# Side-chain replacements in a nanobody against a SnoaL-like domain-containing protein

The starting design was a 116-residue nanobody, modelled with its three binding loops (CDR1, CDR2 and CDR3) against helices and adjoining loops of a SnoaL-like domain-containing protein.

Target sequence: MALRAYMAGMDSRYPERTLDLLEPDFRFLIALPGREVTGKSREDFAAYIAGRNPVDRAHEILRHSRDGDVETVYGVVTEGGRYTGSFLSAAVISPGGLLARYQSFFTTSFELVDWARPDDRSRV

Starting binder sequence: QLQLVESGGGLVQAGGSMRLSCAASGSISEYFMGWHRQAPGKQRELVAAIYKDIAVYDDSVKGRFTISRDNTKNTVYLQMNSLKVEDTAVYYCARIRNSKGDKSYWGQGTQVTVSS

A model of the two together, with the target as the first chain:
């Protein structure tokens, strides 16, 4: 699954290696609280990577689907194991298995699907 | 431990050119490498960065500066053309830090002074 490899790369110590998963003319939108990041190339995405805050971030995929050449995921983001928000991402996958287009939305204020946090023992 | 040593700085007239070099004590081929600069009284800022053949630039230097590398020599270069007085700064080579646990790897810096 291409989006799973993308998220693993972006969460790794060397997120720049995620550039190897992208088409040269990769087009993207990343919607974050208070701003959007857009671009039309791997170079634009590399600039985004260079400007990222170096935190211990993980994307935990809770739901995944594929319809034709489009993959979609919903999940949560943790930093140091603590919940920071939820995300919804979609990508167009090229015939060569690379990401051609990518769109994501992140929010700190809404959870679509319940997620059991490590410190939440109220459920059995 | 990775060590980075910059060279090639100095005094140059506005409109001139200069090439900076950054020699690394180990392999840099798999890392995002960059040049930062710090003018007096300002914060250090990214000028250019490179991963494999993918280069990025700050808007203030696009079209004038070119970052490149030679992995066989573990060296990163910054070619600076059409230099302006506002390019005056100490230039630092770095391995771009992308993880909270990463150690910062900086050179000692090389002074570039552009006179009018």
């Amino acid at each position: 699954m291409a989006l799973r490899a993308y998220m693993a790369g972006m969460d790794s110590r060397y997120p720049e290696r995620t550039l190897d998963l992208l088409e040269p003319d990769f087009r993207f939108l990343i919607a974050l609280p208070g701003r959007e990041v857009t671009g039309k190339s791997r170079e634009d995405f590399a600039a985004y990577i260079a400007g990222r805050n170096p935190v211990d971030r993980a994307h935990e995929i809770l739901r995944h689907s594929r319809d034709g050449d489009v993959e979609t995921v919903y999940g949560v983001v943790t930093e140091g194991g603590r919940y920071t928000g939820s995300f919804l991402s979609a990508a167009v996958i090229s015939p060569g298995g690379l990401l051609a287009r990518y769109q994501s939305f992140f929010t700190t204020s809404f959870e679509l699907v319940d997620w059991a946090r490590p410190d939440d023992r109220s459920r059995v | 431990q990775l060590q980075l040593v910059e060279s090639g700085g100095g005094l140059v007239q506005a409109g001139g050119s200069m090439r900076l070099s950054c020699a690394a004590s180990g392999s840099i081929s798999e890392y995002f490498m960059g040049w930062h600069r710090q003018a007096p009284g300002k914060q250090r800022e990214l000028v250019a960065a490179i991963y494999k053949d993918i280069a990025v630039y700050d808007d203030s230097v696009k079209g004038r500066f070119t970052i490149s590398r030679d992995n066989t020599k573990n060296t990163v270069y910054l070619q600076m053309n059409s230099l302006k007085v506002e390019d005056t700064a100490v230039y630092y080579c770095a391995r771009i830090r992308n993880s909270k646990g990463d150690k910062s790897y900086w050179g000692q810096g090389t002074q570039v002074t552009v006179s009018s």

All structures and binding effects described here were computed, not measured. Numbering runs sequentially along each chain and follows no antibody scheme.

In CDR1, binder Y31 lay against target Y14, while binder F32 nestled among target E16, A46, I49 and A50 and hydrogen-bonded through its backbone to E16. In CDR2, Y51 and K52 engaged target D20, and binder I54 and V56 covered a patch around target E43. CDR3 reached target R13, P15, E16 and V55. Each variant was made from the best design so far, called the current lead, and compared with it.

## Y to D at position 31, F to Y at 32, V to L at 56 and G to L at 101

The model's output for these replacements was greatly impaired binding. No reliable placement on the target emerged, so the new contacts were unknown. Aspartate may have been a poor substitute for the ring beside target Y14, but the accompanying changes prevented assigning blame.

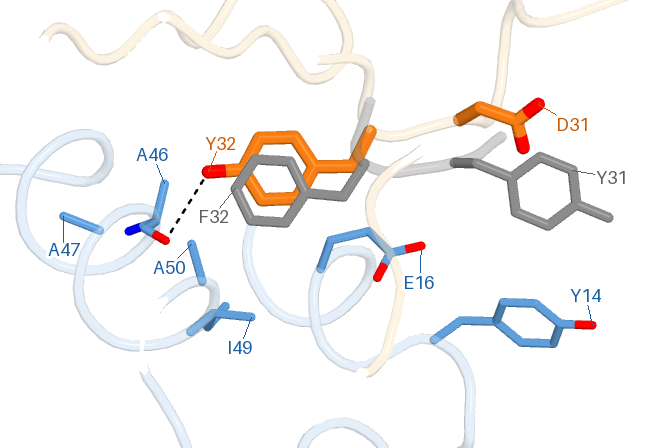
F to Y at position 32 and Y to D at 31 near target Y14, E16 and A50, with old side chains gray, new ones orange and target residues blue. These views use one predicted model apiece and draw its polar contacts as dashes; the text goes by what most predictions agree on, which may be fewer bonds.

## K to R at position 52, V to Y at 56 and S to D at 99

With these replacements, the target was predicted to be held about as tightly as before. Binder R52 kept the salt bridge to target D20, consistent with either positive side chain serving there. Binder Y56 retained target A47 but not E43 or A46, and binder D99 only grazed target R13, against which serine had packed. The starting design remained the lead.

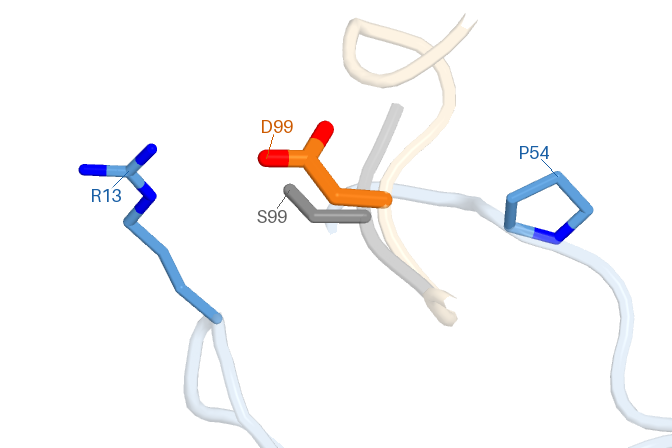
S to D at position 99, with target R13 and P54.

## E to Q at position 30, F to N at 32, I to N at 54 and K to I at 100

In this variant, the computed interaction was severely weakened, and no dependable binding arrangement was found. Binder F32 and I54 had covered nonpolar surface, including target A50 and L19 respectively. Polar asparagines plausibly suited those sites poorly, although neither was tested alone.

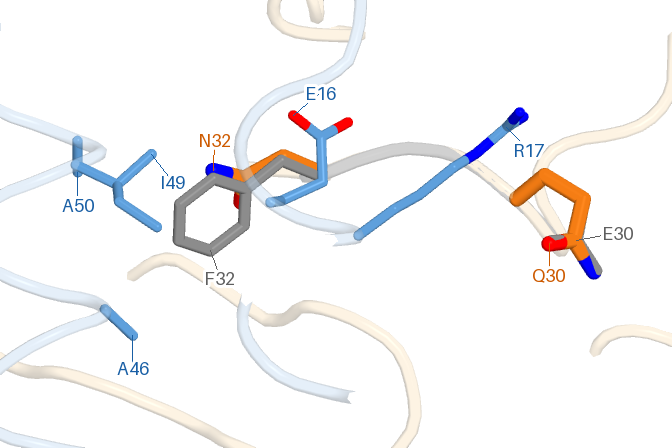
F to N at position 32 and E to Q at 30, overlaid on the earlier pose near target E16, R17 and A50.

## Y to W at position 31, Y to L at 51, I to L at 54 and V to T at 56

Compared with the current lead, this binder showed a large loss of predicted affinity and could not be positioned with confidence. Leucine lacked the hydroxyl that binder Y51 had offered target D20, and threonine added polarity where valine had met target A46 and A47. Either could have contributed, as could the altered shapes at binder positions 31 and 54.

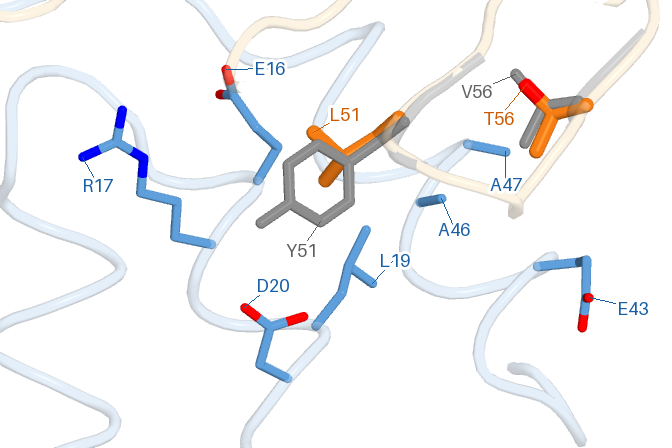
Y to L at position 51 and V to T at 56, overlaid on the earlier pose near target D20, E43 and A46.

## Y to R at position 51, I to V at 54, A to G at 55 and N to W at 98

These replacements sent predicted binding far below that of the current lead and left the complex poorly defined. They removed the side chains that had hydrogen-bonded to target D20 and E16, those of binder Y51 and N98. Glycine may also have loosened CDR2, and tryptophan may have crowded CDR3, but the effects could not be separated.

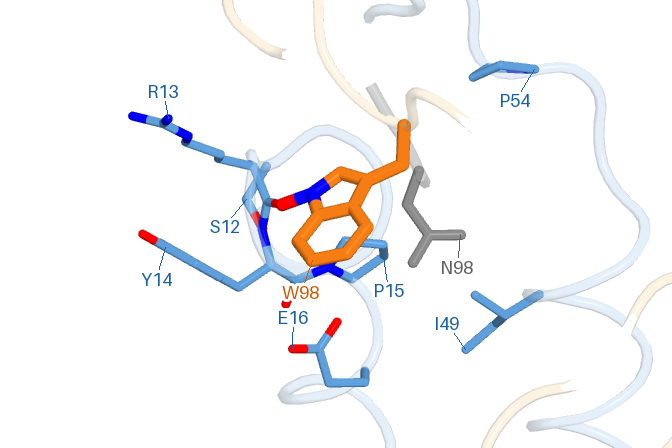
N to W at position 98, with target P15, E16, I49 and P54.

## Y to E at position 31, F to K at 32 and N to G at 98

With these replacements, the modelled complex seemed much more loosely bound, and its geometry was uncertain. Neighboring aromatic residues of CDR1 had both become charged. Burying a charge is costly, so lysine was probably ill suited to target A46, I49 and A50, whatever the other changes contributed.

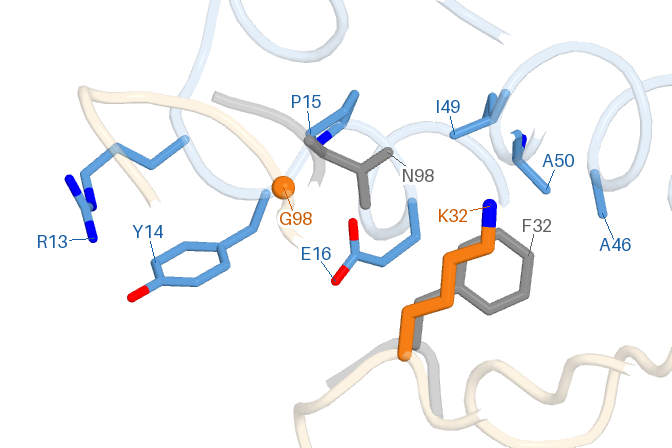
F to K at position 32 and N to G at 98, overlaid on the earlier pose near target P15, E16 and I49.

## V to P at position 56

For proline at this CDR2 position, the model reported greatly impaired binding, with no trustworthy pose. Valine had rested on target E43, A46 and A47. Because a variant carrying tyrosine here had tolerated losing part of that packing, the likelier cause was proline's restricted backbone and missing amide hydrogen.

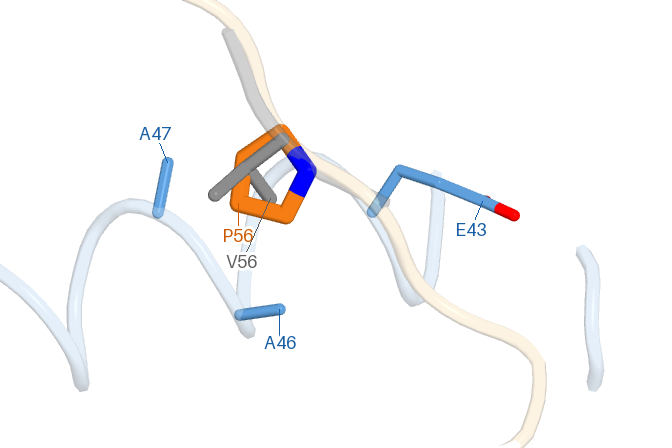
V to P at position 56, overlaid on the earlier pose near target E43, A46 and A47.

## Y to K at position 51

With lysine at this CDR2 position, the target was expected to be held far more weakly, and the binder found no convincing placement. Tyrosine had lain against target E16, R17 and L19 while hydrogen-bonding to D20. A positive charge near those acidic residues apparently could not replace the broad ring and its hydroxyl. The starting design was still the lead.

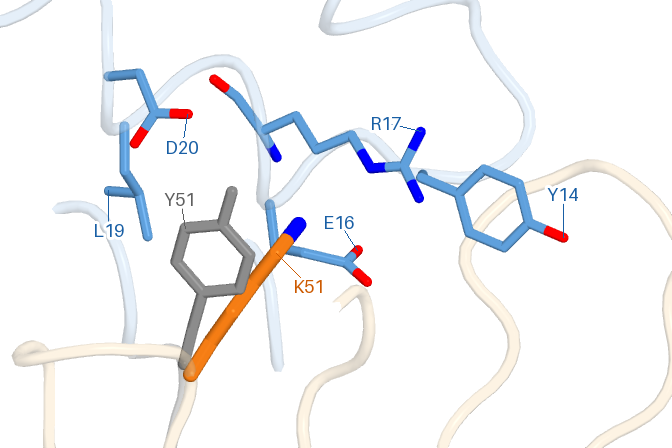
Y to K at position 51, overlaid on the earlier pose near target E16, R17, L19 and D20.

## F to K at position 32, Y to A at 51 and I to H at 54

In this variant, the predicted interaction was greatly weakened, and no new contacts could be assigned. The binder had given up the rings beside target E16 and the aliphatic side chain against target L19, R42 and E43. Lost packing was a reasonable explanation, though each replacement's share was unknown.

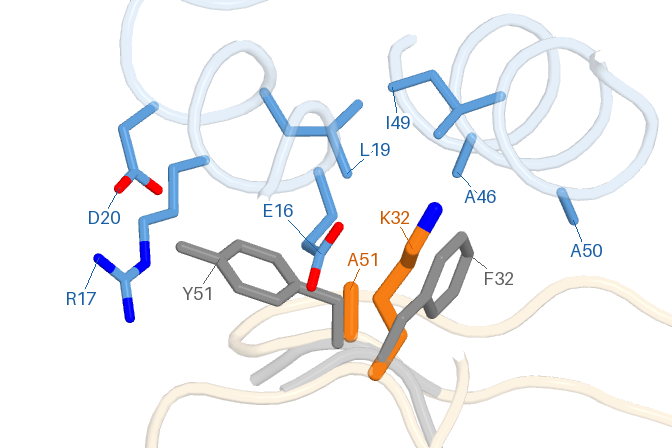
F to K at position 32 and Y to A at 51, overlaid on the earlier pose near target E16, D20 and A50.

## F to M at position 32, N to A at 98 and K to P at 100

Compared with the current lead, this binder showed a large gain in predicted affinity. Binder M32, flexible but still nonpolar, kept phenylalanine's contacts except that with target I49. In CDR3, A98 gave up the hydrogen bond to target E16 and lay against target P15 and R52. Binder P100 spread across target P54, V55 and D56, where lysine had met only V55, and binder R95 gained contact with target Y14.

A closer fit of CDR3 may have explained the gain, but no replacement was isolated. All three were carried forward in the new lead.

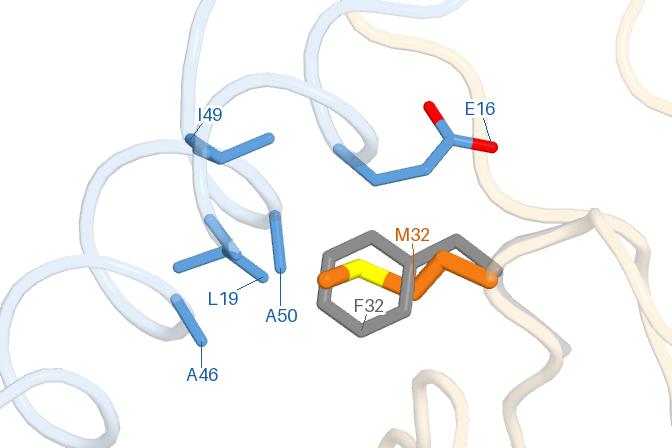
F to M at position 32, with target E16, A46, I49 and A50.

## I to V at position 96

Valine at this CDR3 position left predicted binding essentially level with the current lead. Both side chains touched target A50, suggesting that isoleucine's extra carbon added little. The lead kept I96.

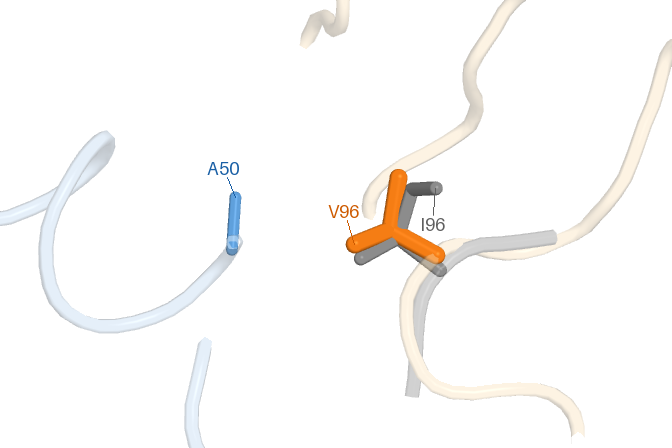
I to V at position 96, with target A50.

## G to K at position 101

With lysine at this CDR3 position, the modelled complex seemed more tightly bound. Glycine had made no lasting contact, whereas K101 hydrogen-bonded to the backbone of target D11, lay along target R13 and bonded to that residue through its own backbone. Lysine's reach and hydrogen-bonding tip probably helped.

Elsewhere, binder E30 gained a backbone hydrogen bond to target R17, and binder S99 met target P15. Binder D102 took up packing against target Y14 as binder R95 lost it. K101 joined the lead.

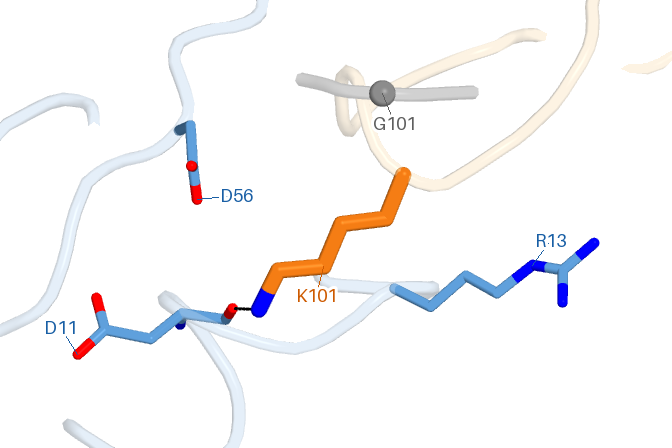
G to K at position 101, with target D11, R13 and D56.

## D to I at position 102

The model's output for isoleucine here was essentially unaltered binding. It preserved CDR3 packing against target R13 and Y14 but lost the salt bridge to R13. That charge pair seemed dispensable, perhaps because nonpolar contact compensated. The lead kept D102.

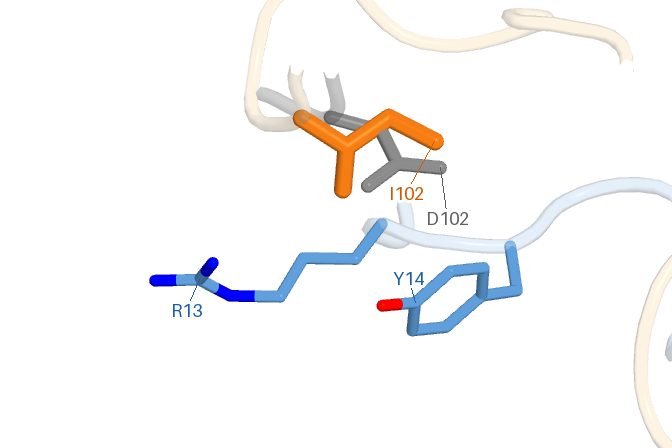
D to I at position 102, with target R13 and Y14.

## I to Y at position 54

With tyrosine at this CDR2 position, the target was predicted to be held far more weakly. The ring still met target L19 and R42 but lost E43. Binder Y51 also lost its hydrogen bond and packing with target D20, and binder E30 its bond to target R17. The bulkier residue appeared to disturb the surrounding interface, and I54 was retained.

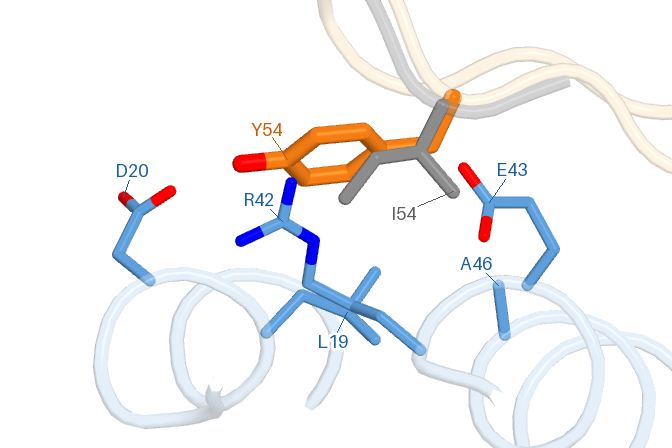
I to Y at position 54, with target L19, D20, R42 and E43.

## A to R at position 55, A to N at 98, K to Y at 101 and D to F at 102

In this variant, the computed interaction was weakened. Binder R55 only skimmed target E43, and binder N98 stayed against target P15, much as the alanines had. Binder Y101 exchanged lysine's bonds with target D11 and R13 for packing and a hydrogen bond with target D56. Binder F102 still touched target R13 but lost the salt bridge and the contact with Y14.

Binder R95 regained target Y14, but binder E30 and S99 lost hydrogen bonds to target R17 and S12. Since the salt bridge had already seemed dispensable, losing K101 was a plausible, unproven cause. The lead was unchanged.

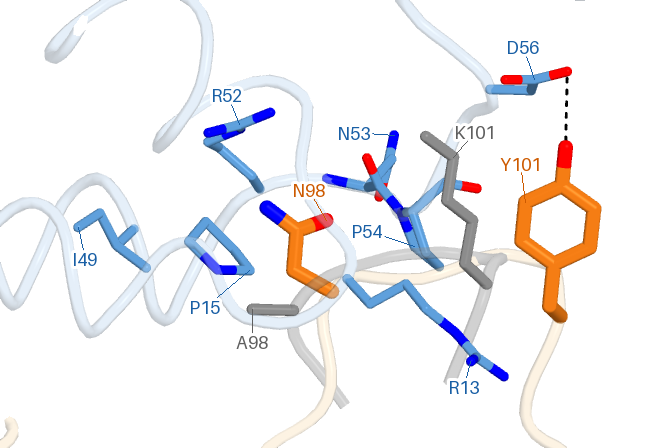
A to N at position 98 and K to Y at 101, with target R13, P15 and D56.

## D to T at position 53, A to S at 98, P to R at 100 and D to A at 102

Compared with the current lead, this binder showed a gain in predicted affinity. Binder S98 remained against target P15 and added hydrogen bonds to target R52 and the backbone of target I49. Binder R100 preserved proline's packing, and both S98 and R100 formed backbone-to-backbone hydrogen bonds with target V55. Binder I96 and framework residue L46 came against target A50, and binder R97 against target P54.

Binder T53, in CDR2, made no persistent contact, and A102 gave up the salt bridge and most of its packing. Serine's small size and hydroxyl may have helped CDR3 settle along the target loop, but the gain belonged to the whole set. All four replacements entered the lead.

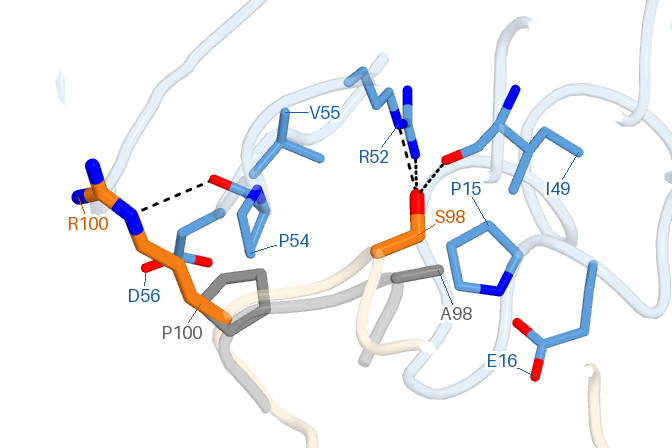
A to S at position 98 and P to R at 100, with target I49, R52, P54 and V55.

## M to Y at position 32

Tyrosine at this CDR1 position lowered predicted binding relative to the current lead. It reached target I49 and hydrogen-bonded to the backbone of target A46, but the backbone bond to target E16 disappeared. Binder S99 and A102 gained contacts with target R13 and Y14, whereas binder L46 and I96 lost target A50, and binder R97 lost target P54. The rigid ring and its hydroxyl may have shifted how the binder sat. M32 was retained.

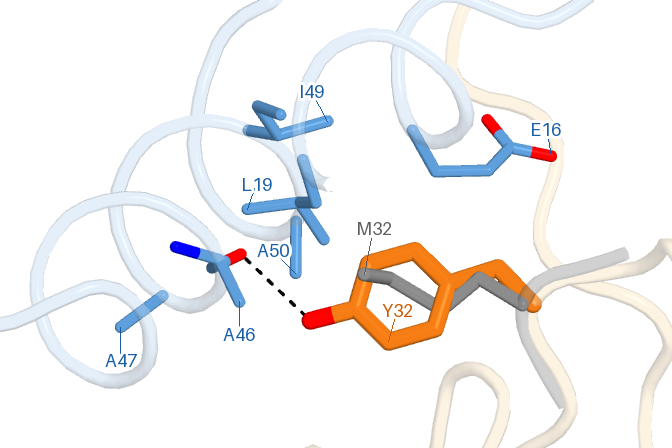
M to Y at position 32, with target E16, A46, I49 and A50.

## R to Y at position 97

With tyrosine at this CDR3 position, the modelled complex seemed much more loosely bound. It only brushed target P54, on which arginine had rested. Binder K101 gained a salt bridge to target D56, but binder M32 lost target A46 and A50, and binder L46 also lost A50. Arginine may therefore have supported packing well beyond its own contact, and it stayed in the lead.

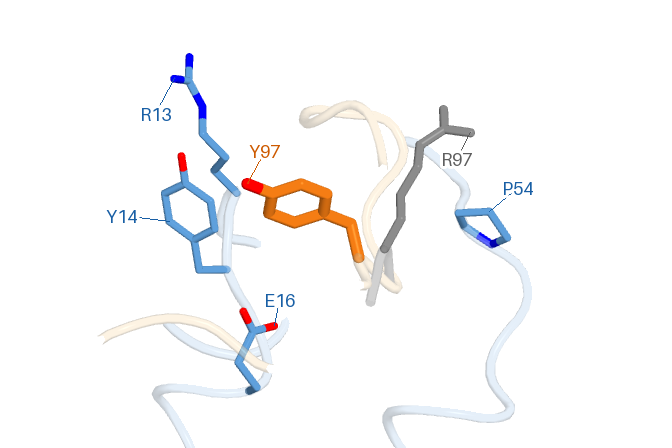
R to Y at position 97, with target R13, Y14, E16 and P54.

## The final design and what the target asks of a binder

The best design carried F to M at position 32, D to T at 53, N to S at 98, K to R at 100, G to K at 101 and D to A at 102. Its predicted binding was far better than that of the starting design, and its interface was modelled with confidence.

Final binder sequence: QLQLVESGGGLVQAGGSMRLSCAASGSISEYMMGWHRQAPGKQRELVAAIYKTIAVYDDSVKGRFTISRDNTKNTVYLQMNSLKVEDTAVYYCARIRSSRKAKSYWGQGTQVTVSS

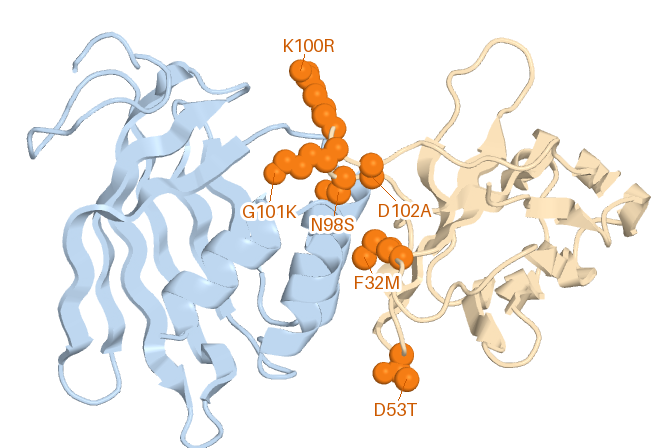
The whole final complex, with the target pale blue, the binder pale orange and side chains that differ from the start shown as orange spheres.

Against the target's helices, the predictions favored well-fitted packing bordered by polar contacts. Binder position 32 suited a nonpolar residue such as methionine beside target A46 and A50. CDR2 did best with tyrosine at 51 and a positive residue at 52 facing target D20, isoleucine at 54 against target L19, and valine at 56, although tyrosine was tolerated there in combination.

In CDR3, the predictions favored arginine at 97 against target P54 and lysine at 101 reaching the backbone of target D11. They also favored a small residue at 98 and proline or arginine at 100 along target P54 to D56, though only in combined replacements. Position 96 accepted valine, and position 102 did not need a charge.

The predictions argued against lysine at binder position 51, proline at 56 and tyrosine at 32, 54 or 97, and less directly against charged or strongly polar residues at 31, 32 and 54. An added hydrogen bond or salt bridge did not improve predicted binding when the packing around target A50 was lost along with it.